# Shaping a minibinder against very short patch repair endonuclease

The target is very short patch repair endonuclease from Pseudomonadota: MDDLPVDGKRSALMGRIRSKDTNPEMIVRKALHGLGYRFRLQAKELPGRPDIVFRPRKKVIFVHGCFWHRHADCSRSTTPKTRTDFWEAKFLANQARDRRAQKEIEAMGWKYLVVWECETKSLEVLLRKLTGFIDED

The starting design is a 92-residue minibinder: MIEDMTEEEYNQRMAKYKERIREVLGDEEIALILGKALPFNDGAENAAFMIAFIKEELGPEIARKAARITAKARAFDDEYLNVKYGAYDDDQ

This is the structural model for those sequences.
């Protein structure tokens, strides 16, 4: 009947190579957990509602799907050939929202990292990018 | 229970949701177009846009069916992530 009456959210690392075919946000969360970092999820009060927040460090991470957020020079960032104007208007709106959120984060004196979906496909690359960002300064 | 679910079971269920959406679409060209969108629902706004596209191309009944499956998949995904990798106090 009840959901979890104590703090109902828990993390468990279940990583394997097959996890690379799943939700990029899950892959990033698993990697951070495995590295021993602790973080808050989905900070709706911050610009752009970052996926991962390191509040004492004033750092956030956005996990971006390459298709939706238009990763430059990425094979996953295709444009549908049907209803092209319809899709391009959406992609422009997404990019504008992303740029605005990033500027607002920086205006607060915080730092942000964008982790692209395709970057989650190699754990070594992902871990280097994450630790390089979080431990910087 | 989600707490007991293995990552393999999670992956299988997410793949099943994706396949059910493809079956509801019934259109190979639309399914191909959405294939890069379907593996990864990047937030509620992108999911809503995908449903609007389906409505325009395949009609409101198919869009409604796809929307229902998408909503279930997103709810399951959110619950899994929160149970397995829920929020903690920030690390030093």
């Amino acid at each position: 009947m009840d959901d979890l009456p104590v703090d109902g959210k828990r993390s468990a690392l279940m990583g394997r190579i097959r996890s690379k075919d799943t939700n990029p946000e899950m892959i990033v969360r698993k990697a951070l957990h495995g590295l021993g970092y602790r973080f808050r999820l989905q900070a709706k009060e911050l610009p752009g509602r970052p996926d991962i927040v390191f509040r004492p460090r004033k750092k956030v991470i956005f996990v971006h799907g390459c298709f939706w957020h238009r990763h430059a020079d990425c094979s996953r960032s295709t444009t549908p050939k049907t209803r092209t104007d319809f899709w391009e208007a959406k992609f422009l709106a997404n990019q504008a929202r992303d740029r605005r959120a990033q500027k607002e984060i920086e205006a607060m004196g915080w730092k942000y990292l964008v982790v692209w979906e395709c970057e989650t496909k190699s754990l070594e690359v992902l871990l280097r990018k994450l630790t390089g960002f979080i431990d910087e300064d | 229970m989600i707490e007991d679910m293995t990552e393999e079971e999670y992956n299988q269920r997410m793949a099943k949701y994706k396949e059910r959406i493809r079956e509801v679409l019934g259109d190979e060209e639309i399914a191909l177009i959405l294939g890069k969108a379907l593996p990864f629902n990047d937030g509620a706004e992108n999911a809503a846009f995908m449903i609007a596209f389906i409505k325009e191309e395949l009609g409101p009944e198919i869009a409604r069916k796809a929307a229902r499956i998408t909503a279930k998949a997103r709810a399951f995904d959110d619950e899994y992530l929160n149970v397995k990798y829920g929020a903690y106090d920030d690390d030093q």

Binder helices 2 and 3 initially meet an aromatic patch formed by target F67, W68, F86 and W87, bordered by the positively charged R83, K90 and R97. Binder helices 1 and 4 gather around target M26, while the binder's acidic tail runs along target R38, F39 and R40.

All structures and changes in binding described here are computed predictions, with no measurement behind them. Each variant makes substitutions in the running best binder, and they carry forward only if it ranks better.

## The aromatic patch and the surface around target M26

What does N46Q+N82D do to the starting design? It ranks worse. In binder helix 3, N46 lies against target W68 and hydrogen-bonds to target K90 and N94, and the longer glutamine loses the N94 bond. Binder position 82 only grazes the target in either form. The binder's E56 also loses its salt bridge to target R83. These polar losses may matter, but neither substitution can be singled out.

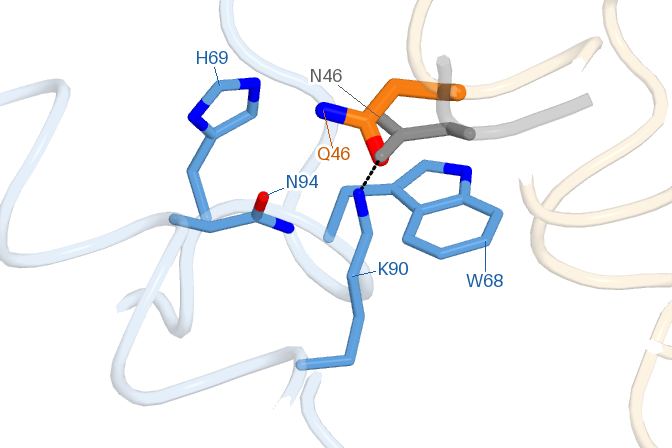
N46Q beside target W68, K90 and N94, with the old side chain gray, the new one orange and target residues blue. Dashes in these pictures mark polar contacts in a single prediction; only those that persist from model to model count as bonds in the text.

How does Y10H fare in helix 1? Predicted binding is about the same. The tyrosine rests on target M26, which the smaller histidine scarcely reaches. Elsewhere, binder K18 gains a salt bridge to target D21 and binder M50 meets target W87, perhaps compensating.

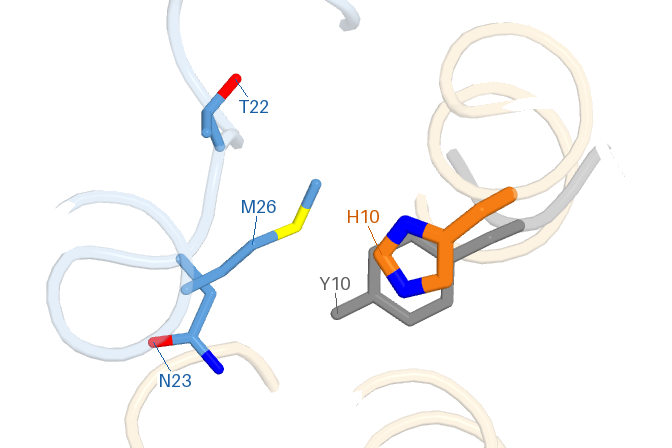
Y10H with target T22, N23 and M26.

What follows from F49I+D89A? This variant is predicted to bind more weakly. Binder F49, in helix 3, sits among target W68, F86, W87 and K90. Isoleucine loses W87, and binder N46 loses its bond to target K90. In the tail, alanine still touches target R40 but cannot keep the salt bridge. A branched side chain may fill the aromatic patch less well than a broad ring, although the two substitutions are not separated here.

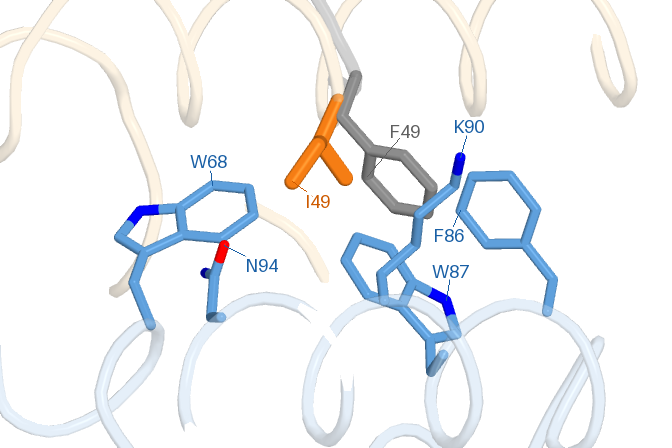
F49I among target W68, F86, W87 and K90.

And Y10F? It ranks far worse, and no reliable binding pose emerges. Only a hydroxyl is removed from the ring that lay on target M26. The earlier contacts do not explain so large a drop, particularly as histidine is tolerated here.

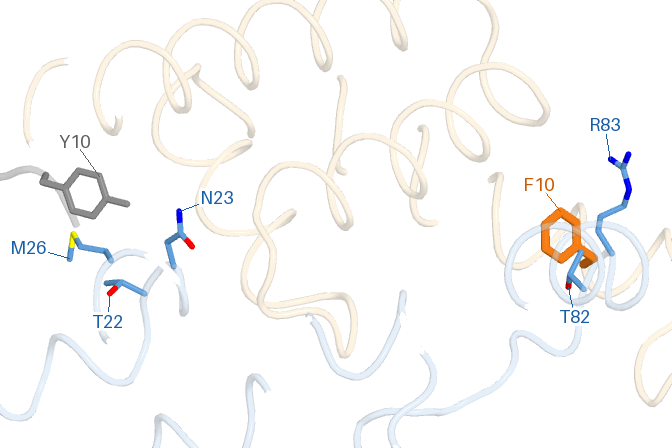
Y10F laid onto the earlier design's pose, with target T22, N23 and M26.

## The tail and the edges of the site

What happens with D77E+D90H+D91E? The ranking hardly moves. Binder position 77 keeps its hydrogen bond to target N23, and position 90 trades target P56 for R38. Where D91 made only glancing contact, binder E91 lies against target F39, R40, R55 and P56 and bonds to the R55 backbone. More contact does not necessarily improve a design.

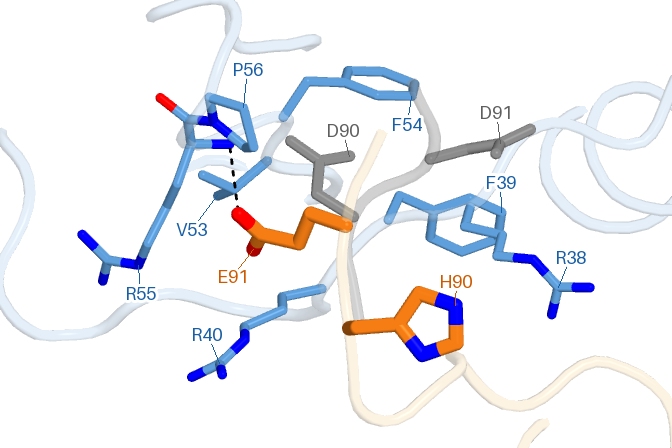
D91E and D90H near target R38, F39, R40, R55 and P56.

Where does E8Q+Y10L+Q92D land? It is roughly level with the running best. Binder L10 takes over the contact with target M26, so this position apparently does not require a ring or a hydroxyl. Binder Q8 and D92 make no lasting contact. The pose shifts, bringing binder I33 onto target F67 and W68 while binder F53 leaves target W87.

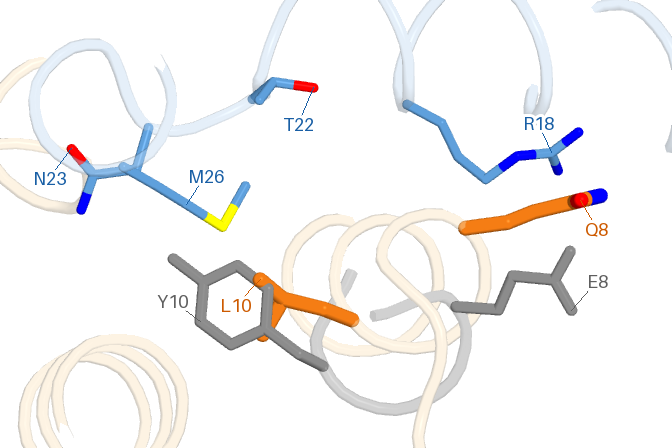
Y10L and E8Q with target R18, T22, N23 and M26.

## Helix 3 and the loop before it

How does P39Y+F53H+D77Q compare? It is predicted to bind more tightly and becomes the running best. Binder P39 had no stable partner, whereas Y39 reaches from the loop to target D21, N23 and P24 and hydrogen-bonds to the D21 backbone. Binder H53 gives up target W87, stays against target R83 and F86, and adds a hydrogen bond to R83 that a phenylalanine side chain cannot make. Binder Q77 preserves the bond to target N23.

The pose also shifts: binder I33 settles onto target F67, W68 and W87, and binder N46 loses its bond to target N94. The tyrosine is a plausible contributor, but the gain belongs to all three substitutions together.

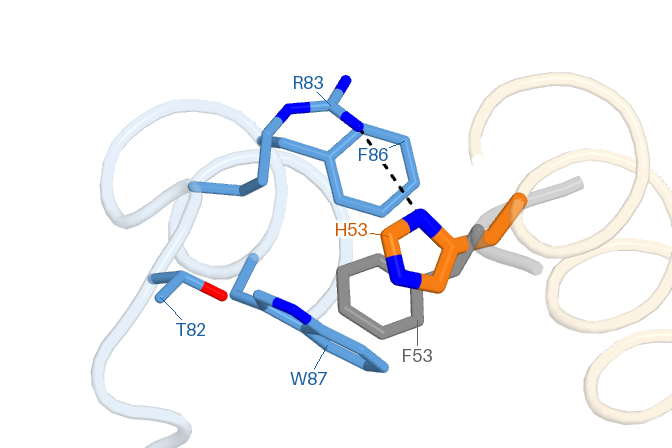
F53H beside target R83, F86 and W87.

What does N46Q+T70A do in this setting? Predicted binding is essentially unchanged. Binder Q46 keeps target W68 and K90 and now reaches N94, the bond it lost in the starting design, while binder position 70 stays out of contact. What a side chain can reach seems to depend on the pose.

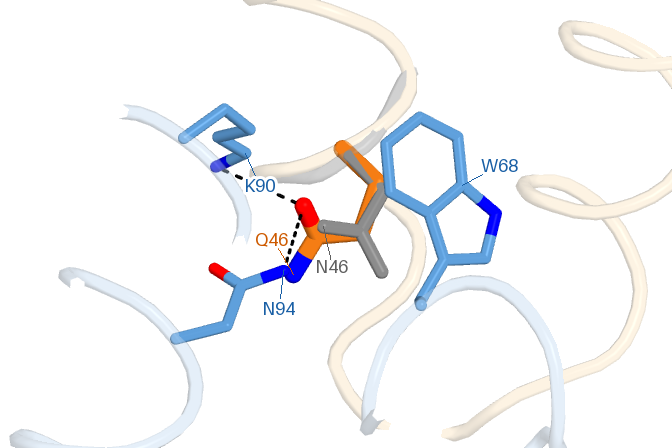
N46Q with target W68, K90 and N94.

What about Y39D alone? It ranks worse. The short aspartate only brushes target N23 and P24, giving up the tyrosine's packing and its bond to target D21. Binder Q77 also loses target N23, and binder Y85 loses target H33. The ring's reach probably matters, and an acid may be unwelcome near target D21.

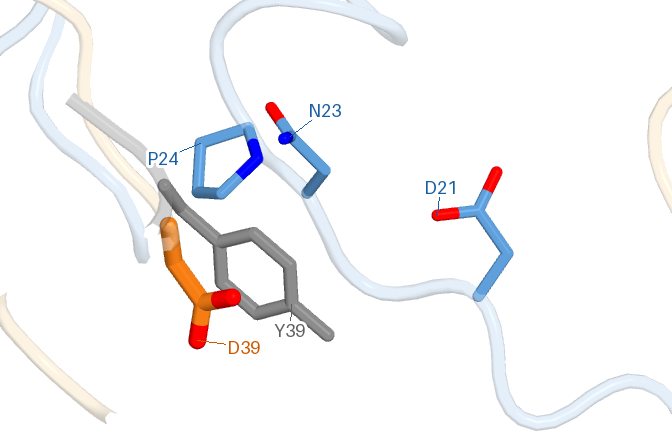
Y39D next to target D21, N23 and P24.

How does K16Q+F49R fare? Weaker binding is predicted. Binder position 16 has no steady contact before or after. Binder R49 retains target K90 but leaves W68, F86 and W87, and puts a positive charge near target R97. Lost aromatic packing and repulsion are the likely costs.

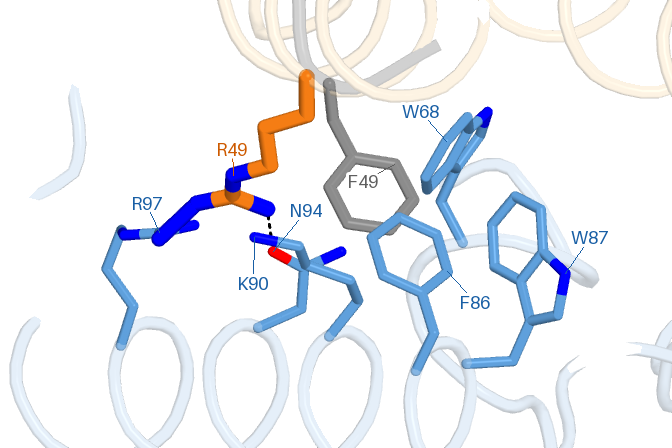
F49R among target W68, F86, W87, K90 and R97.

## The tail and helices 2 and 4

What does D89A do by itself? It makes little difference to the ranking. In the running best, binder D89 only skims target R38 and R40, and alanine engages neither. This points toward F49I as the cost in F49I+D89A, with the caveat that D89 formed a salt bridge in that earlier design.

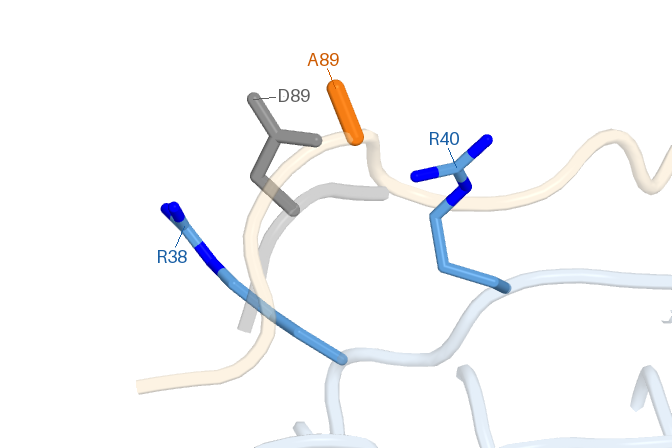
D89A near target R38 and R40.

What is the effect of K36L? The variant ranks far worse and cannot be placed on the target with confidence. In helix 2, binder K36 lies along target F67 and W68 and bonds to W68 through its own backbone. Lysine's long, flexible, charged side chain may suit these rings better than branched leucine, but without a dependable pose this remains a guess.

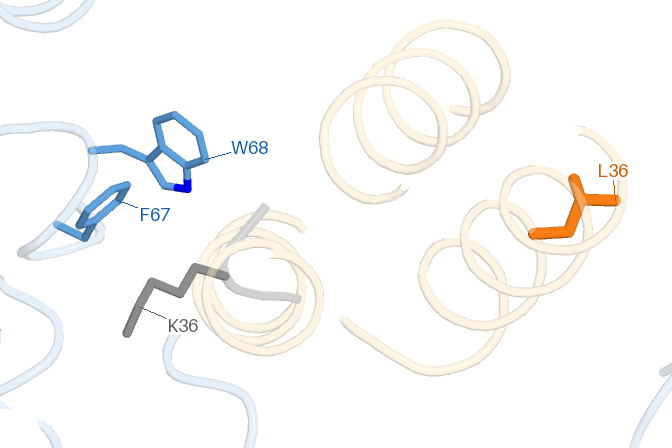
K36L laid onto the earlier design's pose, with target F67 and W68.

And D78Q, in helix 4? It ranks better and is carried into the running best. The aspartate had no steady partner, while binder Q78 hydrogen-bonds to target Q42. Extra length and an amide that both donates and accepts bonds probably help, even though binder D90 loses its contacts with target F39 and P56.

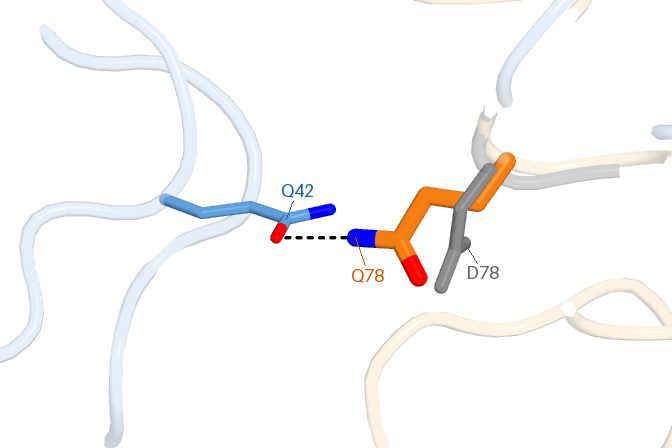
D78Q with target Q42.

What comes of G86P+Y88F? The pair is predicted to bind more tightly and joins the running best. Binder P86 keeps the backbone bond to target H33 and adds packing against it. Binder F88 retains the contact with target R38 and the backbone pairing with target F39, and now also presses against H33 and F39. Binder D89 gains a backbone bond to target R40, although binder F49 leaves target W68. Proline may stiffen the tail while both rings improve its fit, but their shares are unknown.

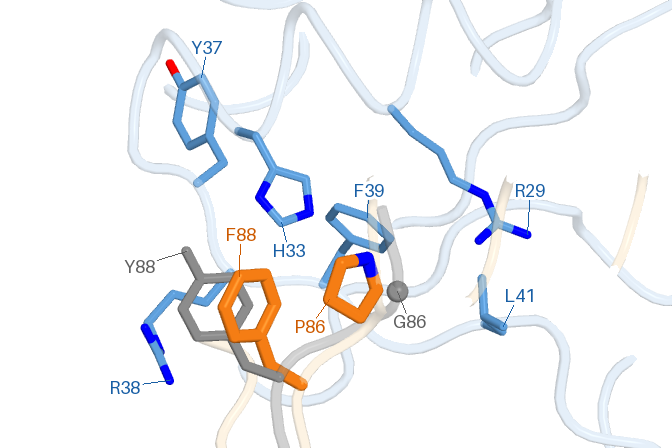
Y88F and G86P beside target H33, R38 and F39.

## Packing across the helices and loops

How does M50I compare? It ranks about the same. Binder M50 spans target W68 and W87, whereas the shorter isoleucine reaches only W87. Contact with W68 from this position appears dispensable.

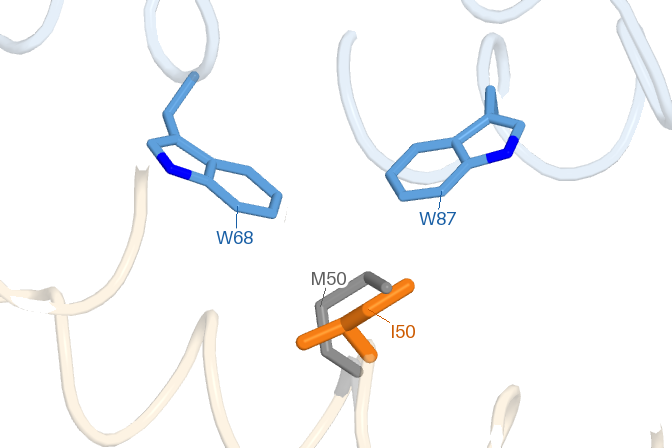
M50I with target W68 and W87.

What happens with Y85F+F88E? It is predicted to bind more weakly. Binder F85 stays on target M26, R29 and K30 but loses H33. Binder E88 gains a salt bridge to target R38 and keeps the backbone pairing, yet no longer packs against target H33 or F39. The new charge pair seemingly cannot replace the ring contacts, though either substitution could be responsible.

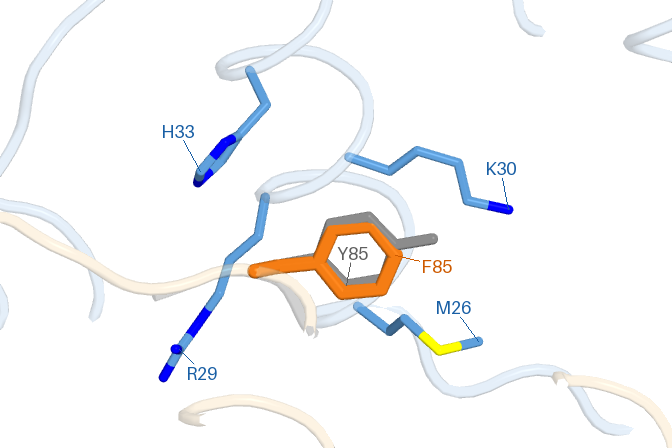
Y85F among target M26, R29, K30 and H33.

Where does E7Q+K18R+E56D land? Predicted binding holds steady. Binder Q7 remains on target M26 and exchanges a salt bridge to target K30 for a hydrogen bond to target D21. Binder R18 drops the lysine's bridge to D21, and binder position 56 is unengaged either way. These helix 1 salt bridges seem replaceable.

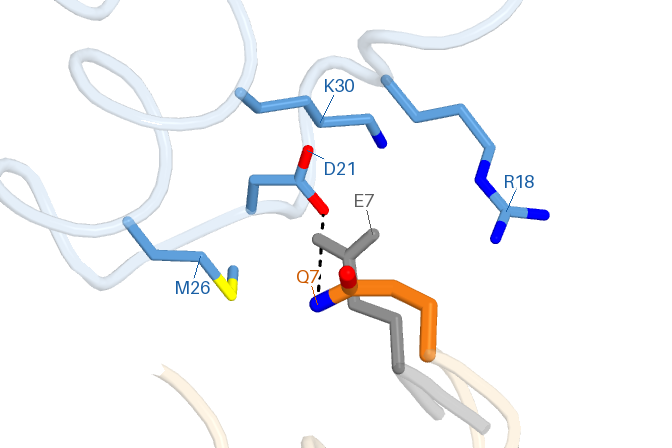
E7Q near target D21, M26 and K30.

What does F40Y+M50Q+L81W do? It ranks far worse. Binder Y40 trades target H64 for W68 and hydrogen-bonds to target E117. Binder Q50 loses target W68, and the bulky binder W81 loses target R29. Binder K36 also lets go of target W68, and binder Q77 loses its bond to target N23. Since M50I sheds its W68 contact harmlessly, the enlarged rings or the polar glutamine may be unsettling their neighbors, but no single cause is isolated.

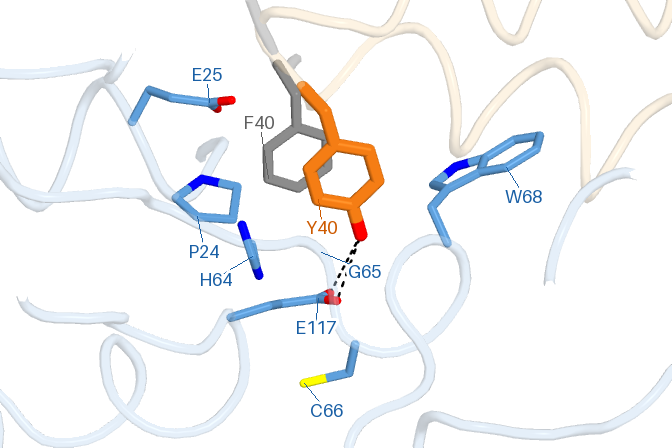
F40Y with target P24, H64, G65, W68 and E117.

How does F49Y+Y80F+D89E fare? It ranks worse than the running best. Binder Y49 bonds to the backbone of target F86 but leaves W87, and binder K36 and M50 lose their packing against target W68. Binder F80 still rests on target M26, while binder E89 loses the backbone bond to target R40. Every replacement of binder F49 loses target W87, a suggestive pattern, although each comes with other substitutions.

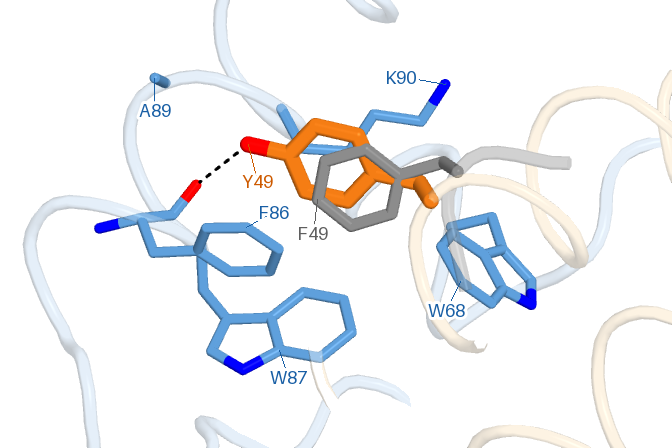
F49Y among target W68, F86, W87 and K90.

## The whole interface

The overall best design carries P39Y+F53H+D77Q+D78Q+G86P+Y88F. It ranks far better than the start, and its interface is predicted with confidence.

Its sequence is: MIEDMTEEEYNQRMAKYKERIREVLGDEEIALILGKALYFNDGAENAAFMIAHIKEELGPEIARKAARITAKARAFQQEYLNVKYPAFDDDQ

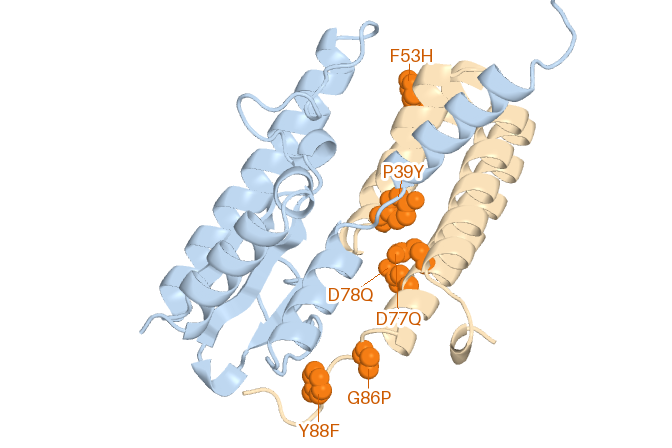
The final complex, with the target pale blue, the binder pale orange and side chains that differ from the start as orange spheres.

At the target's aromatic patch, the predictions favor keeping binder F49 against target F86 and W87, and binder K36 along target F67 and W68. Binder I33 and M50 add nonpolar packing, with isoleucine tolerated at 50. Polar binder residues E45, N46, H53 and E57 meet the patch's positive border.

Around target N23 and P24, the favored design has tyrosine at binder 39, phenylalanine at 40, a hydrogen-bonding side chain at 77 and leucine at 81. Glutamine at binder 78, reaching target Q42, is the only substitution that improves predicted binding on its own. In the tail, the predictions favor the rings of binder Y85, P86 and F88 around target H33, together with backbone pairing to target F39.

They disfavor aspartate at binder 39, leucine at 36 and, for unclear reasons, phenylalanine at 10. Combined substitutions also caution against replacing binder F49, putting an acid at 88, or enlarging 40 and 81 while making 50 polar. An added hydrogen bond or salt bridge is no guarantee of tighter predicted binding, especially when ring packing is lost along the way.